# Shaping a nanobody against a RelE/ParE toxin

The target was a type II toxin-antitoxin system RelE/ParE family toxin from Faecousia.

Target sequence: MSTQVVFTGTAKNDLREIAVHLAKRSGSRELAVRFVRELQEQTAILAQFPESGAFPQDRMLKSSGFRFLTHKDYLLFYRYERAEGRVYIMAIFHGRRDYLRVMQQYL

Starting nanobody, numbered sequentially rather than by an antibody scheme: EVQLLESGGGLVQPGGSLRLSCAASGFTVSSNYMSWVRQAPGKGPEWVSGISASSGDTYYADSVKGRFTISRDNSKNTLYLQMNSLRAEDTAVYYCARLVITGGFGIRALAYRGQGTLVTVSS

The two are predicted to dock like this:
Amino acid sequence: MSTQVVFTGTAKNDLREIAVHLAKRSGSRELAVRFVRELQEQTAILAQFPESGAFPQDRMLKSSGFRFLTHKDYLLFYRYERAEGRVYIMAIFHGRRDYLRVMQQYL
Amino acid sequence: EVQLLESGGGLVQPGGSLRLSCAASGFTVSSNYMSWVRQAPGKGPEWVSGISASSGDTYYADSVKGRFTISRDNSKNTLYLQMNSLRAEDTAVYYCARLVITGGFGIRALAYRGQGTLVTVSS
């Protein structure tokens, strides 16, 4: 059983911005690389168990099929497209942000 | 060659505890994303818990948070699952699994697992 996990353009940009921020704050490119690898590990579960993520409390996001994973203080919002055999990572952001504002683009 | 041997299952009453072990050979546990997966009779497999290779951070399915603890002992190349406050719905065959991640932003994972150990929670 193999589902592909794919990052959207928005999610790739989110990840790049987070990685650049971490590298600048820490002075360490290695921390940024480690963060990317940790995210890959977290999302790899979705390749076999695409429905293992939590549902958001917001009813519109939930009814639209969004779920999320948590990694450290970050949320990774995704959708499982069963017919395609794919999980799309839609956005990655710090958990203190208002996720409704972040996810507006997908509603 | 890669081998995973689960052990420690058995019959336990609700509220009881068990500790599962997974002895690994052919690879280093601490260098791989390791997980526990369970399969209840007549149902599909369910991810239970994972431990990150890079950080050692632990992750749990909502159904087991606060009751189960994943850990590893690198000197014994062994993965553990401490299961407390067991419930009837925890009845399943438990497998340890090694995830090998391929690809960049198009991630695919290859899972290797053992034969499993049966946990039965019965009043």
């Amino acid at each position: 059983m193999s589902t592909q996990v794919v990052f959207t353009g928005t999610a790739k940009n989110d990840l790049r911005e987070i990685a650049v921020h971490l590298a600048k704050r820490s002075g360490s490119r290695e921390l940024a690389v480690r963060f990317v690898r940790e995210l890959q590990e977290q999302t790899a579960i979705l390749a076999q168990f695409p429905e293992s993520g939590a549902f958001p409390q917001d009813r519109m996001l939930k009814s639209s099929g969004f779920r999320f994973l948590t990694h450290k203080d970050y949320l990774l919002f995704y959708r499982y497209e069963r017919a395609e055999g794919r999980v799309y990572i839609m956005a990655i952001f710090h958990g203190r942000r208002d996720y409704l504002r972040v996810m507006q683009q997908y509603l | 060659e890669v081998q995973l041997l689960e052990s420690g299952g058995g019959l336990v009453q609700p509220g009881g505890s068990l500790r599962l072990s997974c002895a690994a050979s052919g690879f280093t546990v601490s260098s791989n994303y390791m997980s526990w997966v369970r399969q209840a009779p007549g149902k599909g497999p369910e991810w239970v818990s994972g431990i990150s290779a890079s950080s050692g951070d632990t992750y749990y399915a909502d159904s087991v948070k606060g009751r189960f603890t994943i850990s590893r002992d690198n000197s014994k190349n062994t993965l553990y699952l401490q299961m407390n406050s067991l419930r009837a719905e925890d009845t399943a065959v438990y497998y340890c699994a090694r995830l090998v991640i391929t690809g960049g932003f198009g991630i695919r994972a290859l899972a290797y697992r053992g034969q499993g150990t049966l946990v039965t929670v019965s009043s």

All structures and effects on binding here were computed predictions, not measurements.

## The CDR loops

The first design changed binder Tyr33 to Val in CDR1 and Arg108 to His in CDR3, and interaction with the target was predicted to be disfavoured. Neither it nor the start could be placed reliably on the toxin, so contacts offered no explanation. The start remained the reference, the best design so far and the basis for the next.

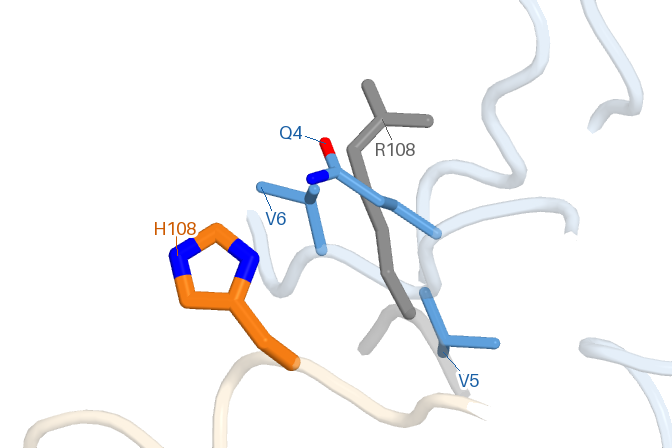
Arg108 to His near target Gln4, Val5 and Val6, with the old binder laid onto the new pose (old side chain gray, new one orange, target residues blue). These views use one predicted model apiece and draw its polar contacts as dashes; the text counts only contacts that most of the models share.

Introduced into CDR2, Asp57 to Ser and Tyr59 to Thr improved the predicted affinity, and this became the reference. The nanobody now took a definite position, with Ser57 hydrogen bonding to target Lys72 and Thr59 resting against target Gln42. Removing a negative charge near target Glu38 may have helped, though neither substitution was tested alone.

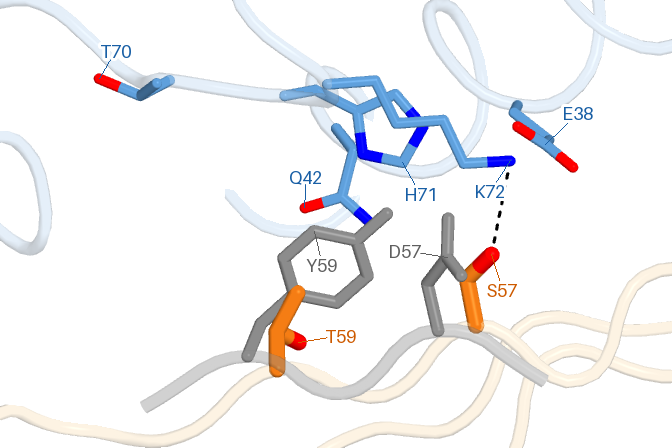
Asp57 to Ser and Tyr59 to Thr beside target Glu38, Gln42 and Lys72.

Once Leu110 to Pro was introduced in CDR3, the modelled interaction weakened. Leucine had only grazed target Ser2 and Gln48, yet the binder's placement became uncertain, perhaps because proline restricted the loop's backbone.

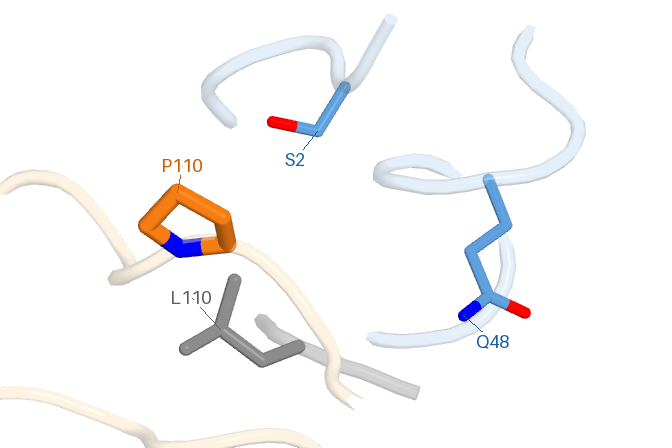
Leu110 to Pro near target Ser2 and Gln48.

The design with Ser52 to Arg and Ser54 to Trp was predicted to bind far worse. In CDR2, Ser52 had hydrogen bonded to target Glu41, while Ser54 had brushed target Arg34 and Arg37. No dependable arrangement remained, suggesting that the bulkier pair crowded this helix.

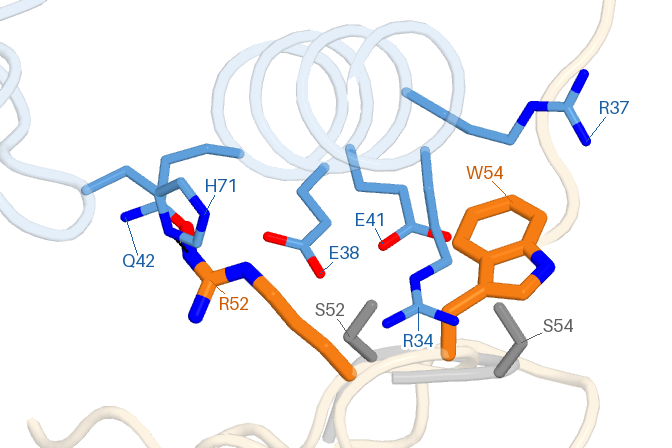
Ser52 to Arg and Ser54 to Trp with target Arg34, Arg37 and Glu41.

## The target's strand and neighbouring helix

With Tyr33 to Arg and Phe105 to Gly, computed binding was strongly disfavoured, and the complex was poorly defined. Tyr33 had lain against target Glu41 and Ile45. Phe105, in CDR3, had formed a backbone hydrogen bond with target Phe7 and nestled among Phe7, Lys12 and Leu15. Losing both aromatic rings probably cost packing.

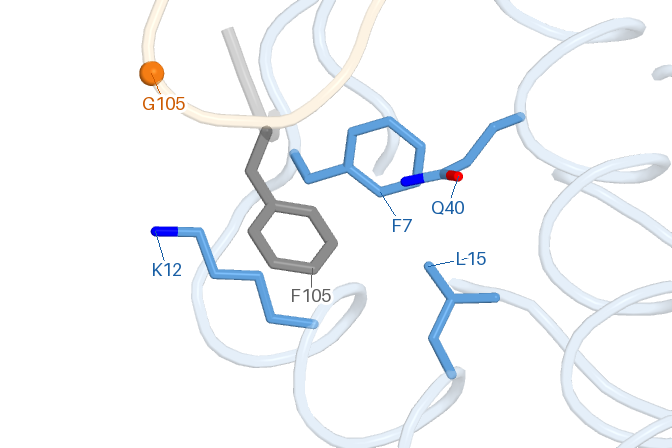
Phe105 to Gly near target Phe7, Lys12 and Leu15, with the variant laid onto the earlier pose.

Ile107 to Thr with Ala109 to Thr severely compromised the expected affinity and left no clear placement. Ile107 had paired backbones with target Val5 and touched Phe7 and Ala44, while Ala109 had made backbone hydrogen bonds to target Ser2 and Gln48. Threonine may have been too polar at 107 or too bulky at 109.

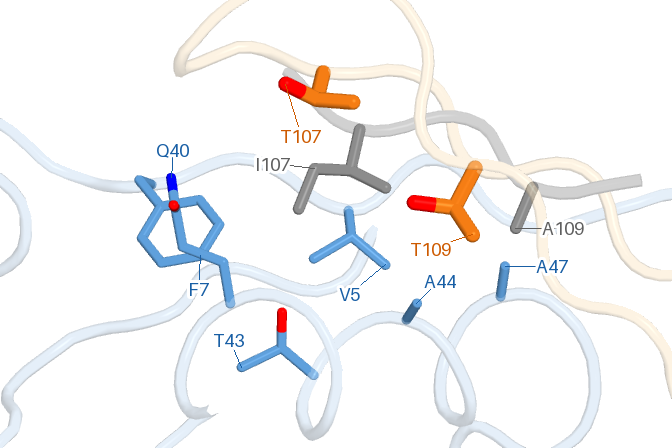
Ile107 to Thr and Ala109 to Thr with target Val5, Phe7 and Ala44.

When Tyr33 to Leu came with Ile107 to Ala, the predicted interaction weakened and its geometry became unreliable. Both replacements were hydrophobic but smaller, so they may have fallen short of target Ile45 and Phe7, respectively.

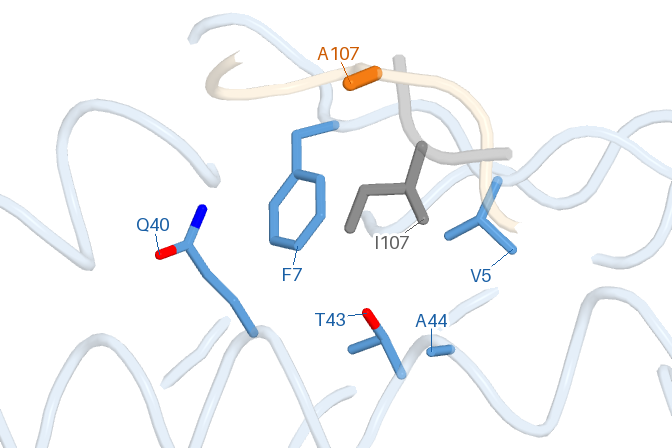
Ile107 to Ala beside target Val5, Phe7 and Ala44.

The design carrying only Ser52 to Gly bound far worse in the prediction, with no settled position. Glycine lacks the hydroxyl that had bonded to target Glu41 and also loosens the backbone, and either could have contributed.

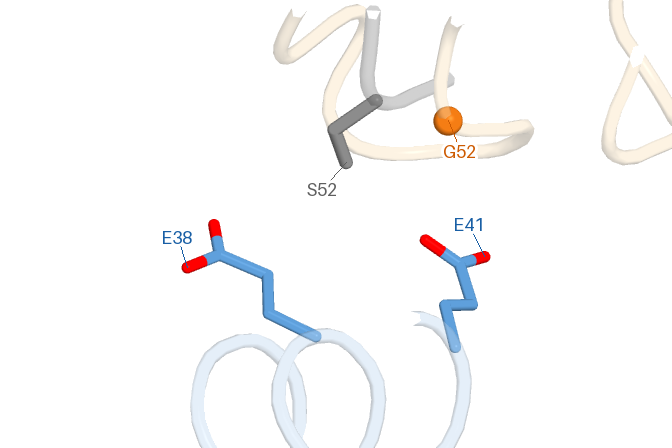
Ser52 to Gly near target Glu38 and Glu41.

## CDR3 along the strand

With Arg108 to Gln, the modelled interaction was disfavoured. Arginine had leaned against target Gln4, whereas the shorter, neutral glutamine left the binder without a trustworthy placement.

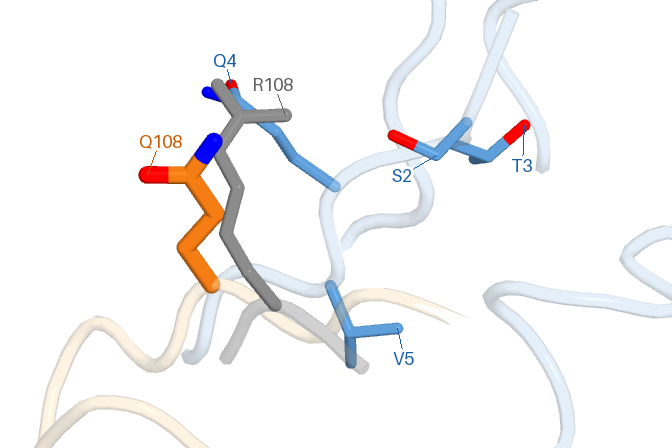
Arg108 to Gln beside target Thr3, Gln4 and Val5.

Arg108 to His, this time alone, compromised the predicted affinity and also left the pose uncertain. Both replacements gave up reach and most or all of the positive charge, but the contact with target Gln4 did not reveal which mattered.

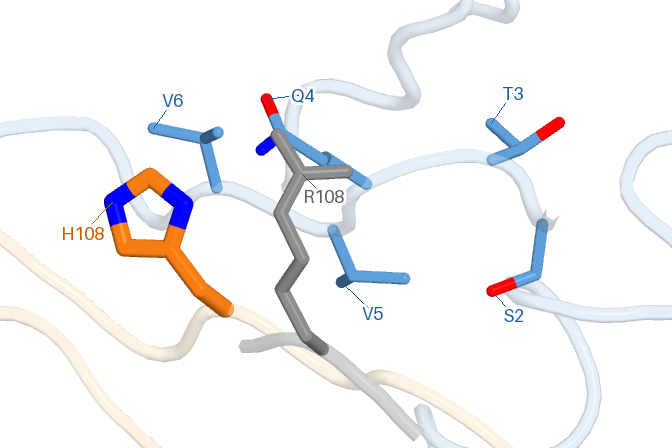
Arg108 to His beside target Gln4, Val5 and Val6.

Once Gly106 to Arg was introduced, the computed interaction strengthened greatly, making this the reference. Glycine had offered a backbone hydrogen bond to target Gln4, whereas arginine lay against target Val6, despite the like charge of target Arg86 nearby. Binder Thr59 gained a hydrogen bond to target Gln42, and target Gln40 gained a backbone hydrogen bond from binder Gly104 and packing from Ile107. Replacing flexible glycine may have steadied the loop while covering more of the strand.

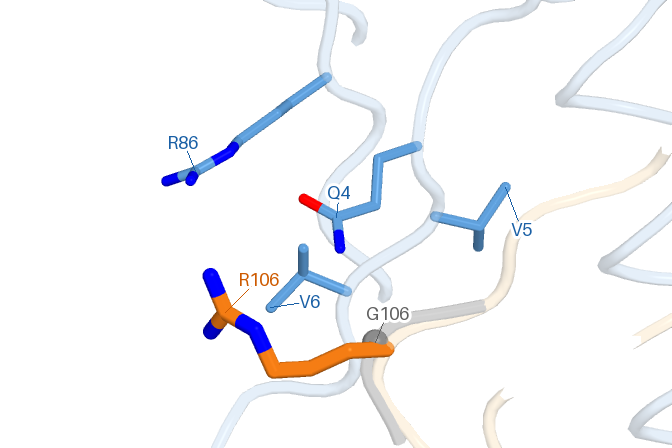
Gly106 to Arg with target Gln4, Val6 and Arg86.

## Around the helix face

The design with Ser55 to Lys and Ser57 to Glu was predicted to bind far worse and could not be positioned reliably. In the reference, both CDR2 serines had hydrogen bonded to target Glu38. Lysine might have complemented that acid but was perhaps too long, while glutamate probably brought repulsion.

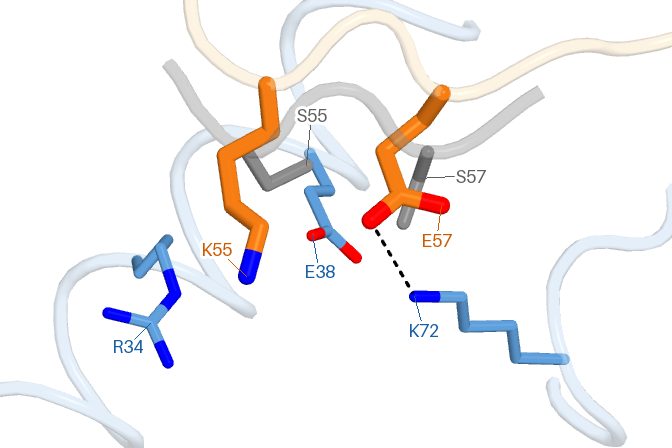
Ser55 to Lys and Ser57 to Glu near target Arg34, Glu38 and Lys72.

With Thr102 to Asn and Gly104 to Trp in CDR3, modelled binding was favoured, and this became the reference. Neither residue at 102 made a lasting target contact. Trp104 kept the backbone hydrogen bond to target Gln40 and spread its ring over Val36, Arg37 and Gln40. Binder Gly103 gained a backbone hydrogen bond to target Gln40 and Ile107 packed against target Val5, although Thr59 lost its hydrogen bond to target Gln42. Tryptophan's added surface was a plausible cause, but no design isolated it.

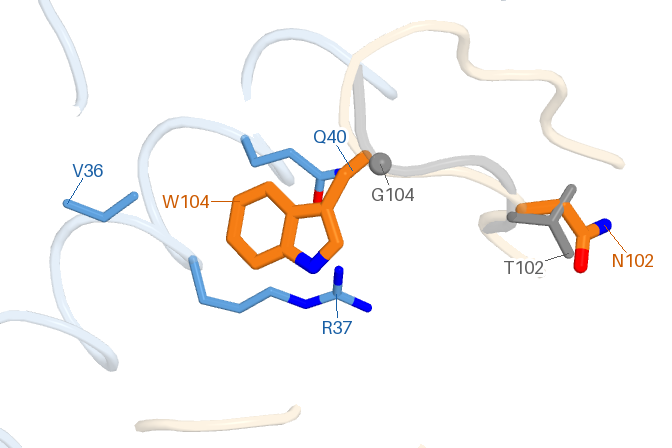
Thr102 to Asn and Gly104 to Trp with target Val36, Arg37 and Gln40.

Together, Ser52 to Asp and Arg108 to Tyr sharply reduced the expected affinity. Aspartate replaced the hydrogen bond to target Glu41 with a negative charge near Glu38 and Glu41, a likely source of repulsion. Binder Ala53 lost its backbone bond to target Glu41, and Ser55 and Trp104 lost packing with target Glu38 and Val36, respectively. Tyr108 touched target Ser2 and Gln4, and Ala109 gained a backbone bond to that serine, evidently without compensating.

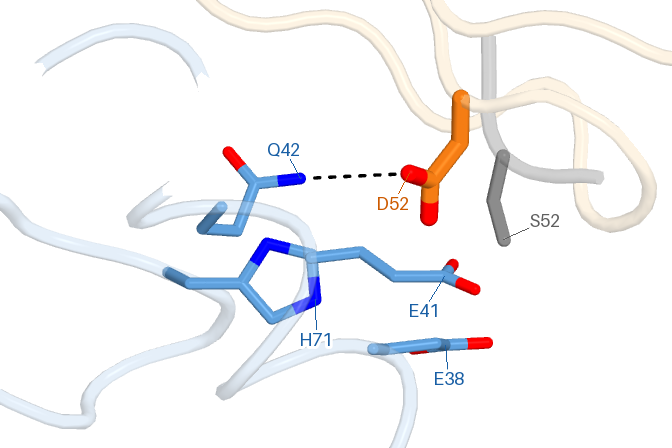
Ser52 to Asp beside target Glu38 and Glu41.

## Across helix and strand

After Ala53 to Asn and Ala109 to Lys, the predicted interaction weakened greatly, leaving no convincing arrangement. The alanines had made backbone hydrogen bonds to target Glu41 and Gln48, respectively. Larger side chains may have prevented such a close approach.

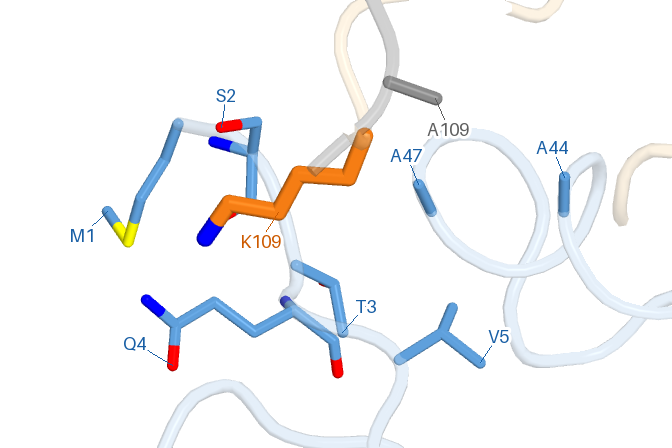
Ala109 to Lys near target Thr3, Val5, Ala44 and Ala47.

The design with Ser52 to Phe and Phe105 to Leu was computed to bind far worse. Phe52 touched target Glu38, Glu41, Gln42 and His71 but lacked serine's hydrogen bond. Leu105 kept the backbone bond to target Phe7 and contact with Lys12, but no longer packed against Phe7. Binder Ser55, Trp104 and Ile107 also lost packing with target Glu38, Arg37 and Val5, respectively. A nonpolar ring among acids, lost aromatic packing, or both could have been responsible.

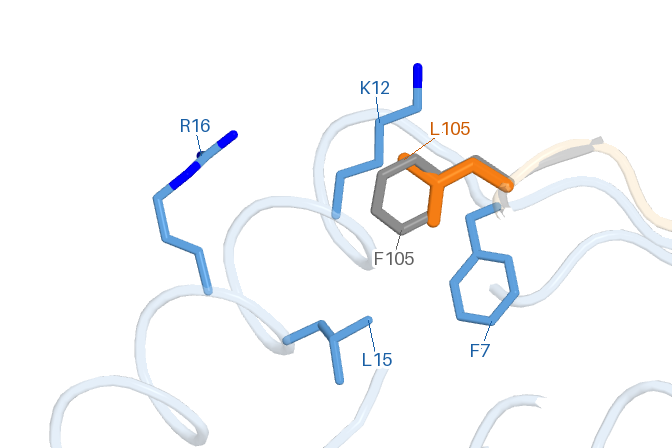
Phe105 to Leu with target Phe7, Lys12 and Leu15.

With Ile101 to Glu and Ala109 to Ser in CDR3, predicted binding was strongly disfavoured and the placement became doubtful. Ile101 had rested against target Glu41 and Ala44, and Ala109 had made a backbone bond to target Gln48. Glutamate probably traded hydrophobic packing for repulsion from Glu41, though serine's share was unknown.

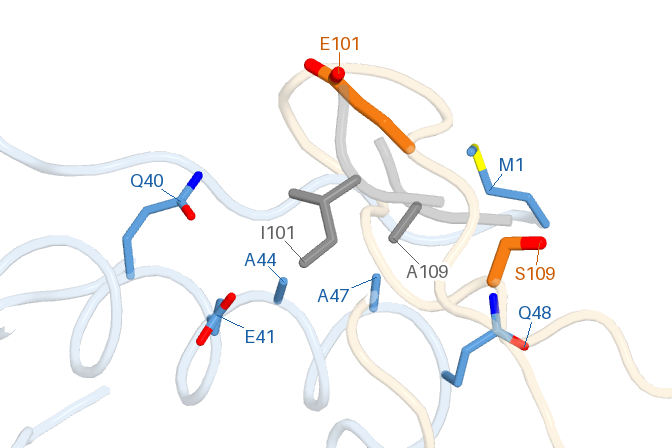
Ile101 to Glu and Ala109 to Ser near target Glu41, Ala44 and Gln48, with the variant laid onto the earlier pose.

## The whole interface

The best design combined Asp57 to Ser, Tyr59 to Thr, Thr102 to Asn, Gly104 to Trp and Gly106 to Arg. It was predicted to bind far better than the start, with a confidently modelled interface.

Final sequence: EVQLLESGGGLVQPGGSLRLSCAASGFTVSSNYMSWVRQAPGKGPEWVSGISASSGSTTYADSVKGRFTISRDNSKNTLYLQMNSLRAEDTAVYYCARLVINGWFRIRALAYRGQGTLVTVSS

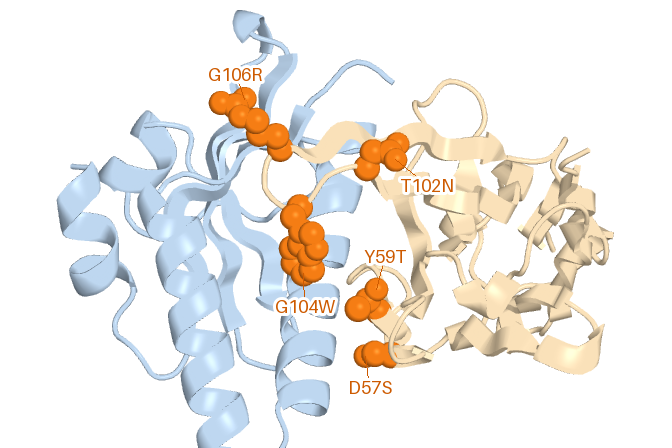
The final complex, with the target pale blue, the binder pale orange and side chains that differ from the start as orange spheres.

The predictions favoured a CDR3 that paired with the target's strand, through backbone bonds from Phe105 to target Phe7 and from Ile107 to target Val5. The preferred side chains were aromatic at 104 and 105, branched and hydrophobic at 101 and 107, and arginine at 106 and 108, though only the arginines were tested singly. Binder Tyr33, Leu99 and framework Val37 and Trp47 together covered a hydrophobic patch of target Ala44, Ile45 and Phe49.

In CDR2, the predictions favoured small hydroxyl-bearing residues: Ser52, Ser55, Ser57 and Thr59, facing target Glu41, Glu38, Lys72 and Gln42, respectively. They disfavoured designs that put bulk or negative charge near those target glutamates, enlarged Ala53 or Ala109, trimmed the hydrophobic contacts, or placed proline at 110.